# Tuning a minibinder against a bacterial MaoC-like domain-containing protein

The target, a MaoC-like domain-containing protein: MASRTEIKPDQAIPSVTKSITEASILEFESTGILDRENIHNNPELAAKRLGTTYTLASGRMSITFAAESLRKFFGSEVFNYTGTVNLKFLRPVKAGDTITVTGAVSGTEKTSGGTRVSVDLFCNNQDGNRTAVGIGTAVVK

The starting binder: MSKEERILKLAREILSLAIDPTALQEAAERLLELKGAENFIRFVKRYGKKYPPEVREKLEEIARLLKELPPEERKEFSKV

The two are predicted to dock like this:
């Protein structure tokens, strides 16, 4: 866990790499709307709506990968109580892909509750293509 | 501690575990948003056995507490 008093500009956060499988997509979707077929849990529907031969992973999976990196960086207590993640999704993710999260501190701002630290976030697939970008934050004392 | 407070405490403990299940993290975060009670109960039934005992015990406790909530409080958690 990085020292909160020693957070520096451009400091890299711990990276997280996840292999996406059909089983992991289905397990993830079971946490949400279980009684409805969608493009993430039904390959026939994905084929009809998107013209693919496979289902797509929800972008919310990448949010959880980014949150994991941020928990490693800030510590779970700080991140779970003060943390945020916002991602813009640029490219679809499917079973067989590997997603790597990277990030670096992009700024700090003093607040009444401590120092708000901003982290630029990047998700890339196995081909080096950017699948998501965004910002994570947490407040350190 | 109320049943709701215990549920939320356990959800935070799940988020603090140094383990790597993306779905577990999402399920716990939904509870912290006061959502997904029915989905959480079904998730535990379907996937609970794959997790280590210490995680599984927390999941099962949450599921039991959710089932014991009065109908009105359980409806608060029923949003998706």
């Amino acid at each position: 866990m990085a020292s909160r008093t020693e957070i520096k500009p451009d400091q890299a956060i711990p990276s997280v790499t996840k292999s996406i499988t059909e089983a992991s997509i289905l397990e993830f979707e079971s946490t949400g709307i279980l009684d409805r077929e969608n493009i993430h849990n039904n390959p026939e529907l994905a084929a009809k709506r998107l013209g693919t031969t496979y289902t797509l992973a929800s972008g919310r999976m990448s949010i959880t990968f980014a949150a994991e990196s941020l928990r490693k960086f800030f510590g779970s207590e700080v991140f779970n109580y003060t943390g945020t993640v916002n991602l813009k999704f640029l490219r679809p993710v499917k079973a067989g892909d590997t997603i790597t999260v990277t990030g670096a501190v992009s700024g700090t701002e003093k607040t009444s509750g401590g120092t708000r630290v901003s982290v630029d976030l990047f998700c890339n697939n196995q081909d080096g293509n950017r699948t998501a970008v965004g910002i994570g934050t947490a407040v350190v004392k | 501690m109320s049943k709701e407070e215990r549920i939320l405490k356990l959800a935070r403990e799940i988020l603090s575990l140094a383990i790597d299940p993306t779905a577990l993290q999402e399920a716990a975060e939904r509870l912290l948003e006061l959502k997904g009670a029915e989905n959480f109960i079904r998730f535990v039934k379907r996937y609970g056995k794959k997790y280590p005992p210490e995680v599984r015990e927390k999941l099962e406790e949450i599921a039991r507490l959710l089932k014991e909530l009065p109908p009105e409080e359980r409806k608060e958690f029923s949003k998706v």

All structures and outcomes here are predicted by a model, and none has been measured in an experiment.

## 1. What do T22P and Y47F do to the starting binder?

Prediction: The mutant ranks about level with the start, which remains the working design.

In binder helix 2, Pro22 rests against target Phe28 and Phe65, as threonine did. In helix 3, Phe47 keeps the tyrosine's contacts with target Glu27 and Ser30. Neither of the lost hydroxyl groups seems essential.

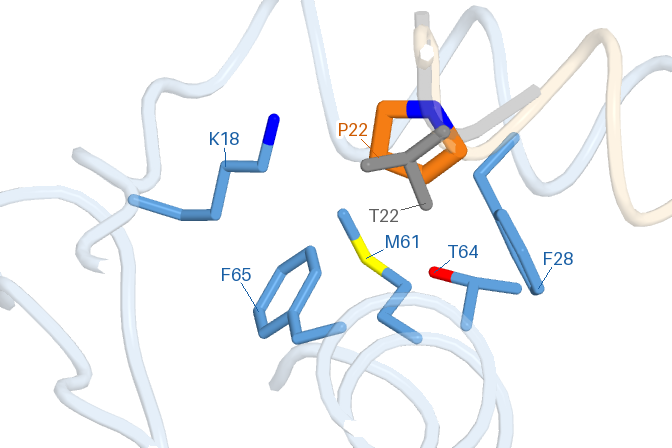
T22P beside target Phe28, Met61, Thr64 and Phe65, with the old side chain in gray, the new one in orange and target residues in blue. Only one of the repeated predictions is pictured each time, with dashes for its possible hydrogen bonds; the text follows the consensus of the predictions, so the two can differ.

## 2. What if T22P and Y47F come with I19G and A63D?

Prediction: This combination comes out ahead and becomes the working design, with all four mutations carried forward.

Binder Ile19, in a loop, had no stable target contact, whereas the Gly19 backbone hydrogen-bonds to target Lys18. Binder Pro22 now reaches target Met61 and Thr64 as well as Phe28 and Phe65. Asp63, in binder helix 4, makes no lasting contact, and binder Arg42 leaves target Leu34.

Glycine's flexibility may let the loop and nearby proline settle against the target, although its effect cannot be separated from that of A63D.

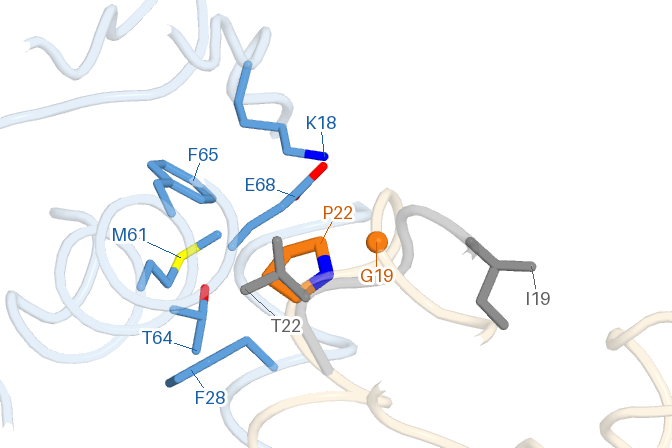
T22P and I19G with target Lys18, Phe28, Met61, Thr64, Phe65 and Glu68.

## 3. How does helix 2 respond to E26D and E29Y?

Prediction: The mutant ranks lower than the working design and is set aside.

Binder Glu26 lay against target Phe28 and Thr31 and formed a salt bridge with Arg60, while binder Glu29 paired with target Arg71. Aspartate shortens the first side chain, and tyrosine replaces the second with a bulky neutral ring. Either could be costly, but the mutant's placement is too uncertain to show new contacts.

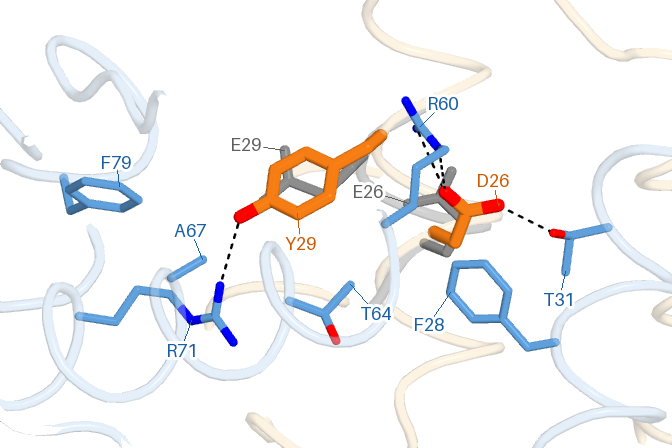
E26D and E29Y near target Phe28, Thr31, Arg60 and Arg71.

## 4. What happens with P22Y and F43S?

Prediction: This pair is far inferior by the score, so the working design stands.

Binder Pro22 sat in the largely nonpolar patch of target Phe28, Met61, Thr64 and Phe65, where tyrosine may be too large. In binder helix 3, Phe43 covered target Thr31, which a small serine would struggle to do. These are inferences from the old contacts, since the model finds no reliable arrangement for the mutant.

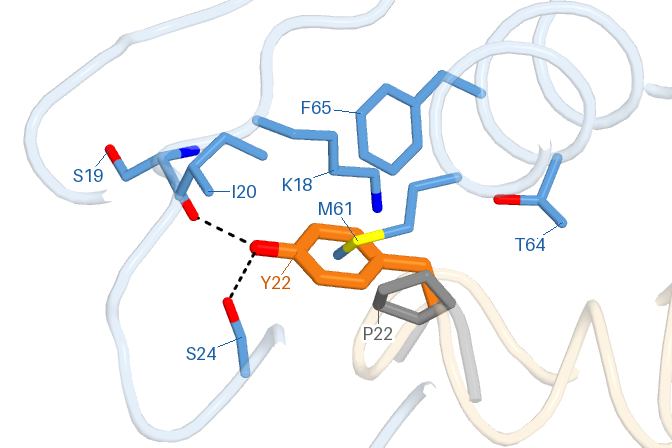
P22Y among target residues including Lys18, Met61, Thr64 and Phe65.

## 5. Where do E29Q and L34G lead?

Prediction: Together they are expected to enhance affinity, and both enter the working design.

Binder Glu29 gives up its salt bridge to target Arg71, and the neutral Gln29 only grazes that residue and target Arg60. Binder loop position 34 has no steady contact as leucine or glycine. The contacts do not explain the gain, but they suggest that this salt bridge is dispensable.

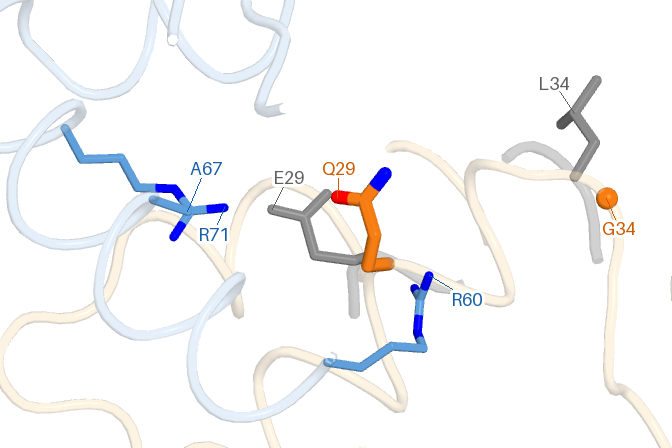
E29Q and L34G with target Arg60, Ala67 and Arg71.

## 6. Do E4R and L24A make a difference?

Prediction: The mutant ranks higher and takes over as the working design.

Neither position 4 in binder helix 1 nor position 24 in helix 2 engages the target, before or after. Elsewhere, binder Gln25 stops leaning on target Thr64, which hardly explains an improvement. The cause may lie in the binder's own packing or charge, and neither mutation can be credited alone.

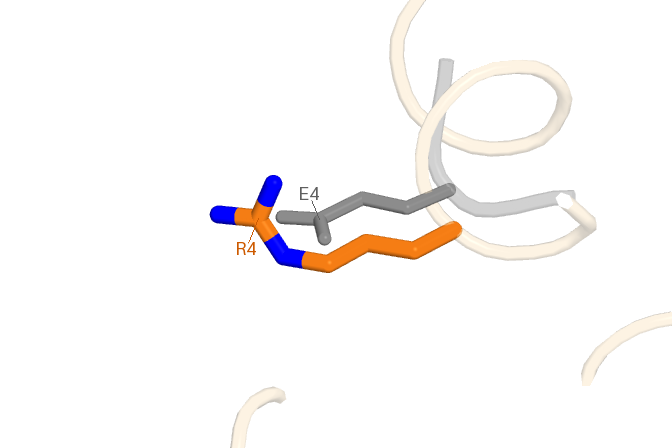
E4R, with no target residue close enough to draw.

## 7. What does the charge reversal K9E do?

Prediction: The ranking is essentially unchanged, and the working design keeps Lys9.

This position in binder helix 1 has no persistent target contact with either charge, which may be why the swap matters so little.

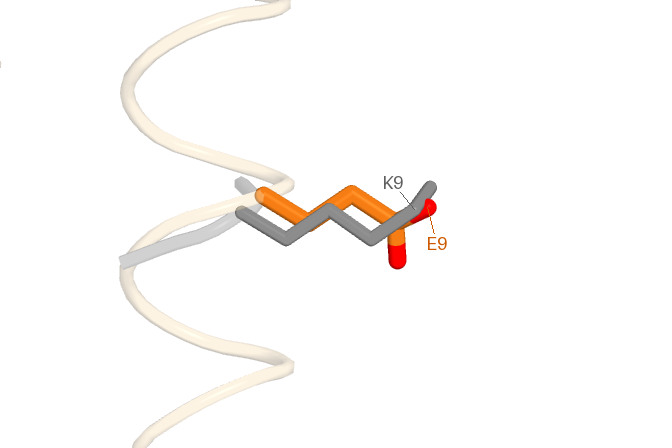
K9E, with no target residue near enough to appear.

## 8. How do L15W, P21Y, Q29E and E33D fare together?

Prediction: They come out far behind, and none is kept.

Leu15, in binder helix 1, nestled against target Arg71 and Asn80, with a backbone hydrogen bond to Arg71. The other binder sites were peripheral: Pro21 brushed target Glu27, Glu33 brushed target Arg60, and Gln29 by now had no stable contact.

Crowding by tryptophan is a plausible cause, as is the bulky tyrosine in the loop. With no trustworthy model of the new complex, the blame stays unassigned.

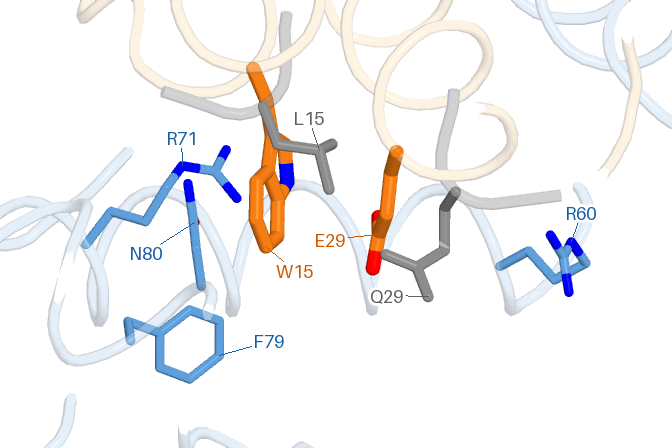
L15W and Q29E with target Arg60, Arg71, Phe79 and Asn80.

## 9. What comes of G19E and F47Y?

Prediction: The result is roughly a tie, leaving the working design as it is.

Binder Gly19 at this stage only skims target Glu68, and Glu19 makes similarly faint contact with target Glu68 and Lys72. Binder Tyr47 lies against target Glu27 and Ser30 just as phenylalanine does, and binder Gln25 regains target Thr64. As in mutant 1, either aromatic ring appears to serve at position 47.

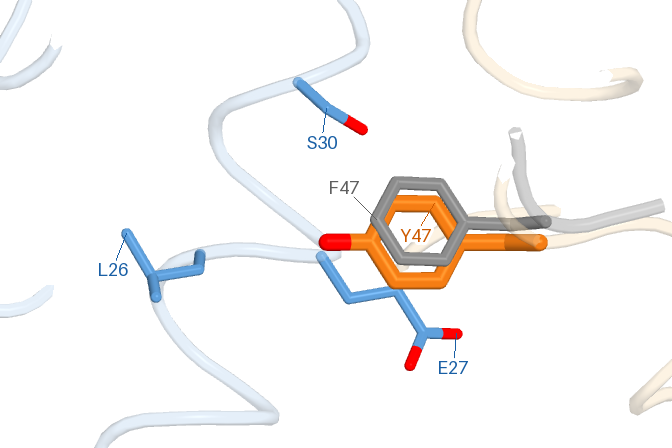
F47Y beside target Leu26, Glu27 and Ser30.

## 10. What is the effect of R12K and E33R?

Prediction: The pair is expected to reduce affinity and is not adopted.

Arg12, in binder helix 1, lay against target Tyr81, whereas Lys12 loses that contact and only just reaches target Asn80. Arginine's flat guanidinium group suits an aromatic neighbor, and lysine may be a poor substitute. In binder helix 2, Arg33 brings a positive charge close to target Arg60. Lost packing, repulsion or both could account for the drop.

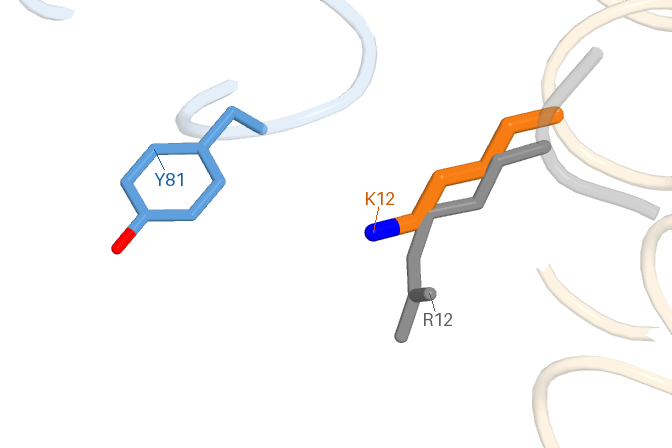
R12K next to target Tyr81.

## 11. How does P21S perform on its own?

Prediction: It is superior by the score, and Ser21 joins the working design.

Proline and serine alike make only glancing contact with target Glu27 from this binder loop. The changes appear nearby: binder Asp20 gains a backbone hydrogen bond to target Lys18, and binder Gln25 settles against target Thr64 and hydrogen-bonds to its backbone.

Here the gain belongs to a single mutation. Removing proline's rigid ring probably frees the loop to position its neighbors better.

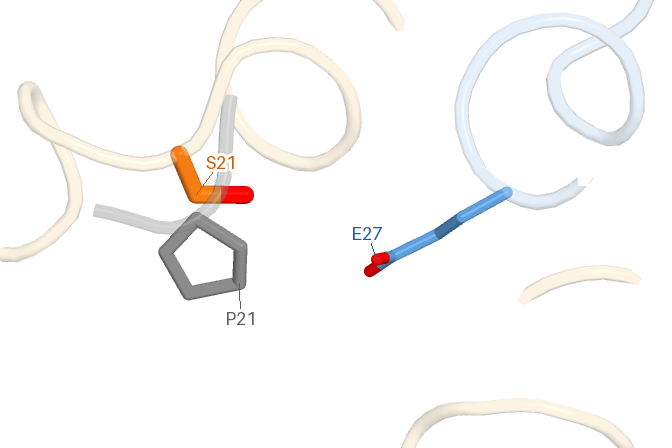
P21S next to target Glu27.

## 12. What about E26D paired with R46M?

Prediction: The mutant ranks far lower, and both mutations are dropped.

Binder Asp26 retains the salt bridge to target Arg60 and the contact with Phe28, but no longer reaches Thr31. Binder Arg30 also ends up near the like charge of target Arg60. Position 46, in binder helix 3, has no steady contact in either form.

Both mutants carrying E26D fall behind, suggesting that glutamate's length matters along with its charge, though neither tests the mutation alone.

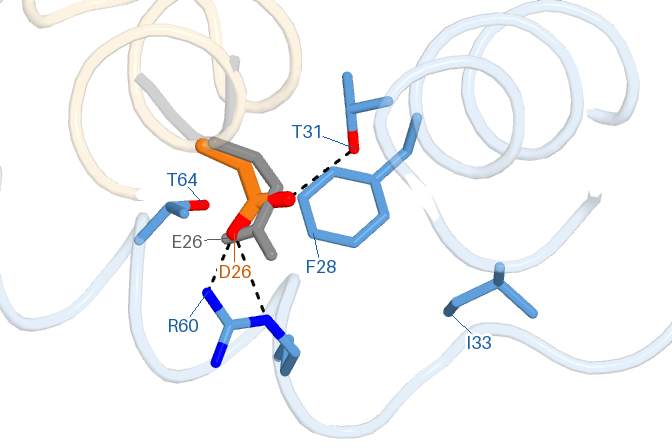
E26D with target Phe28, Thr31, Ile33, Arg60 and Thr64.

## 13. How does helix 3 take N39Y and F47I?

Prediction: This mutant comes out far behind the working design, which is retained.

Binder Asn39 sat against target Thr31 and Gly32 and hydrogen-bonded to Asp35. Tyr39 keeps the packing but trades that bond for others, to target Thr31 and the Phe28 backbone. Binder Ile47 holds target Glu27 but loses Ser30. Meanwhile, binder Lys50 loses its packing against target Glu27, and binder Arg30 approaches target Arg60.

The new hydrogen bonds apparently cannot offset these changes. A branched isoleucine may cover this surface less well than a flat ring.

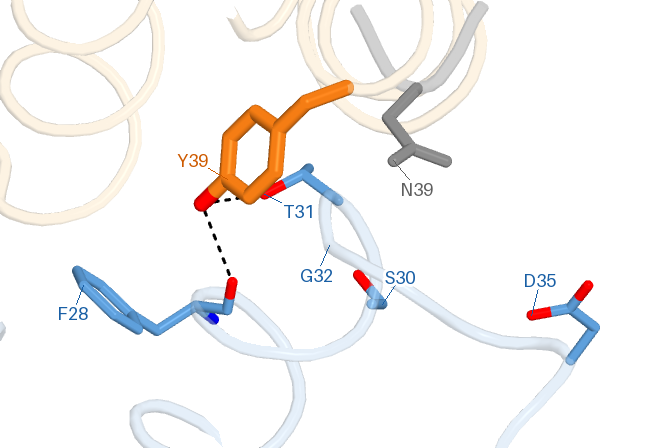
N39Y with target Phe28, Ser30, Thr31, Gly32 and Asp35.

## 14. What does Y51F change?

Prediction: It is expected to reduce affinity sharply, so Tyr51 stays.

Tyr51, in a binder loop, hydrogen-bonds to target Glu27. Phenylalanine lacks the hydroxyl and scarcely meets that residue. More distant contacts shift too: binder Leu15 loses its packing with target Arg71, and binder Asp20 and Gln25 lose the hydrogen bonds gained in mutant 11.

Binder Ser16, Gly19 and Pro22 pick up contacts with target Ser76, Lys18 and Met61, respectively, without rescuing the mutant. Because only a hydroxyl is removed, its bond to the target carboxylate looks like an important anchor.

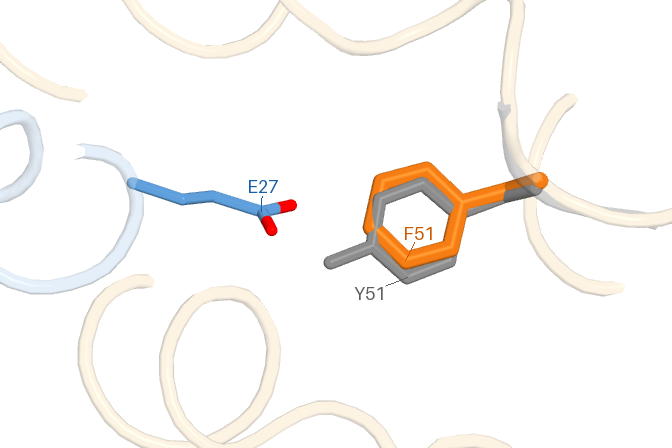
Y51F beside target Glu27.

## 15. What follows from S16A, G19E, A23E and R42K?

Prediction: By the score, the set is far inferior, and it is discarded.

The complex cannot be modelled with confidence, leaving only the earlier contacts as clues. Alanine removes the hydroxyl of binder Ser16, a residue that hydrogen-bonded to target Asn80. Binder Ala23, in helix 2, sat against target Glu27, where a glutamate could bring both crowding and repulsion. G19E was tolerated in mutant 9 and binder Arg42 had no stable contact, making those sites weaker suspects.

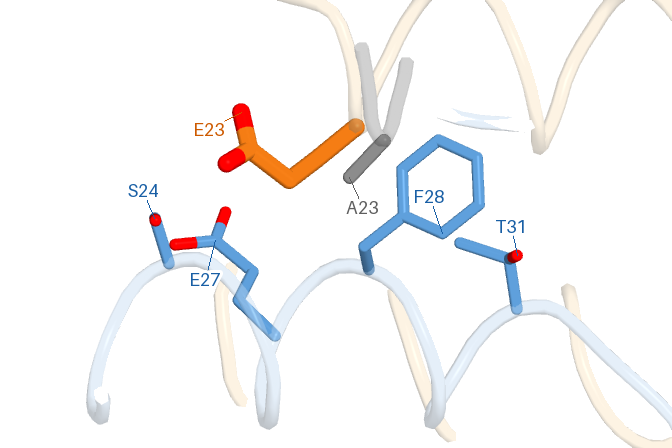
A23E with target Ser24, Glu27, Phe28 and Thr31.

## 16. How do A23M and Y51H compare with the working design?

Prediction: They rank far lower, and neither is carried forward.

Binder Met23 still touches target Glu27, as alanine did. However, binder His51 loses the tyrosine's hydrogen bond to that glutamate, and binder Lys50 no longer packs against it. The result fits the importance of Tyr51 seen in mutant 14, although methionine's bulk may contribute.

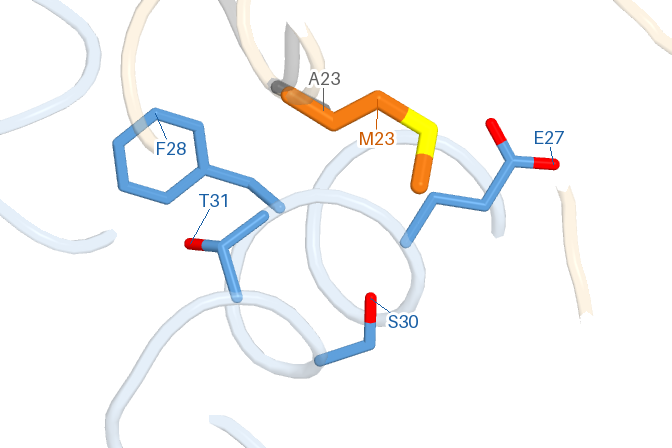
A23M with target Glu27, Phe28, Ser30 and Thr31.

## What this target wants from a binder

The best design is mutant 11, which carries E4R, I19G, P21S, T22P, L24A, E29Q, L34G, Y47F and A63D. It ranks far higher than the start, and its interface is predicted with confidence.

Its sequence: MSKRERILKLAREILSLAGDSPAAQEAAQRLLEGKGAENFIRFVKRFGKKYPPEVREKLEEIDRLLKELPPEERKEFSKV

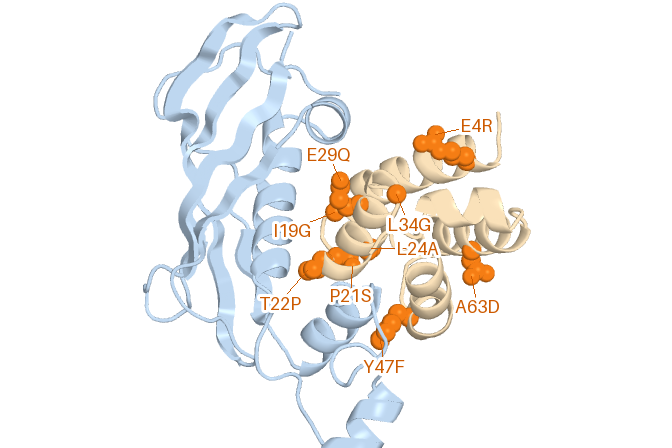
The final complex, with the target in pale blue, the binder in pale orange and side chains that differ from the start as orange spheres.

The predictions favor a binder that surrounds target Glu27 with a hydrogen bond from Tyr51, a salt bridge from Lys50, an aromatic ring at position 47 and a small Ala23. The evidence is most direct for Tyr51.

Along binder helix 2, they favor a compact Pro22 against target Phe28 and Phe65, and a Glu26 long enough to touch target Thr31 while pairing with Arg60. Binder Ala27, Arg30, Asn39 and Phe43 also gather around target Thr31, with Arg30 and Asn39 making polar contacts to target Asp35.

Elsewhere, the preferred model sets binder Arg12 against target Tyr81, binder Leu15 and Ser16 against target Asn80, and binder Gln25 in hydrogen bonds with target Thr64 and Arg71. Serine is favored over proline at binder position 21.

The predictions argue against removing the Tyr51 hydroxyl. More tentatively, since these mutations came in groups, they disfavor bulky residues at binder positions 15, 22 and 23, a shorter acid at 26, a positive charge at 33, and losing the rings at 43 and 47.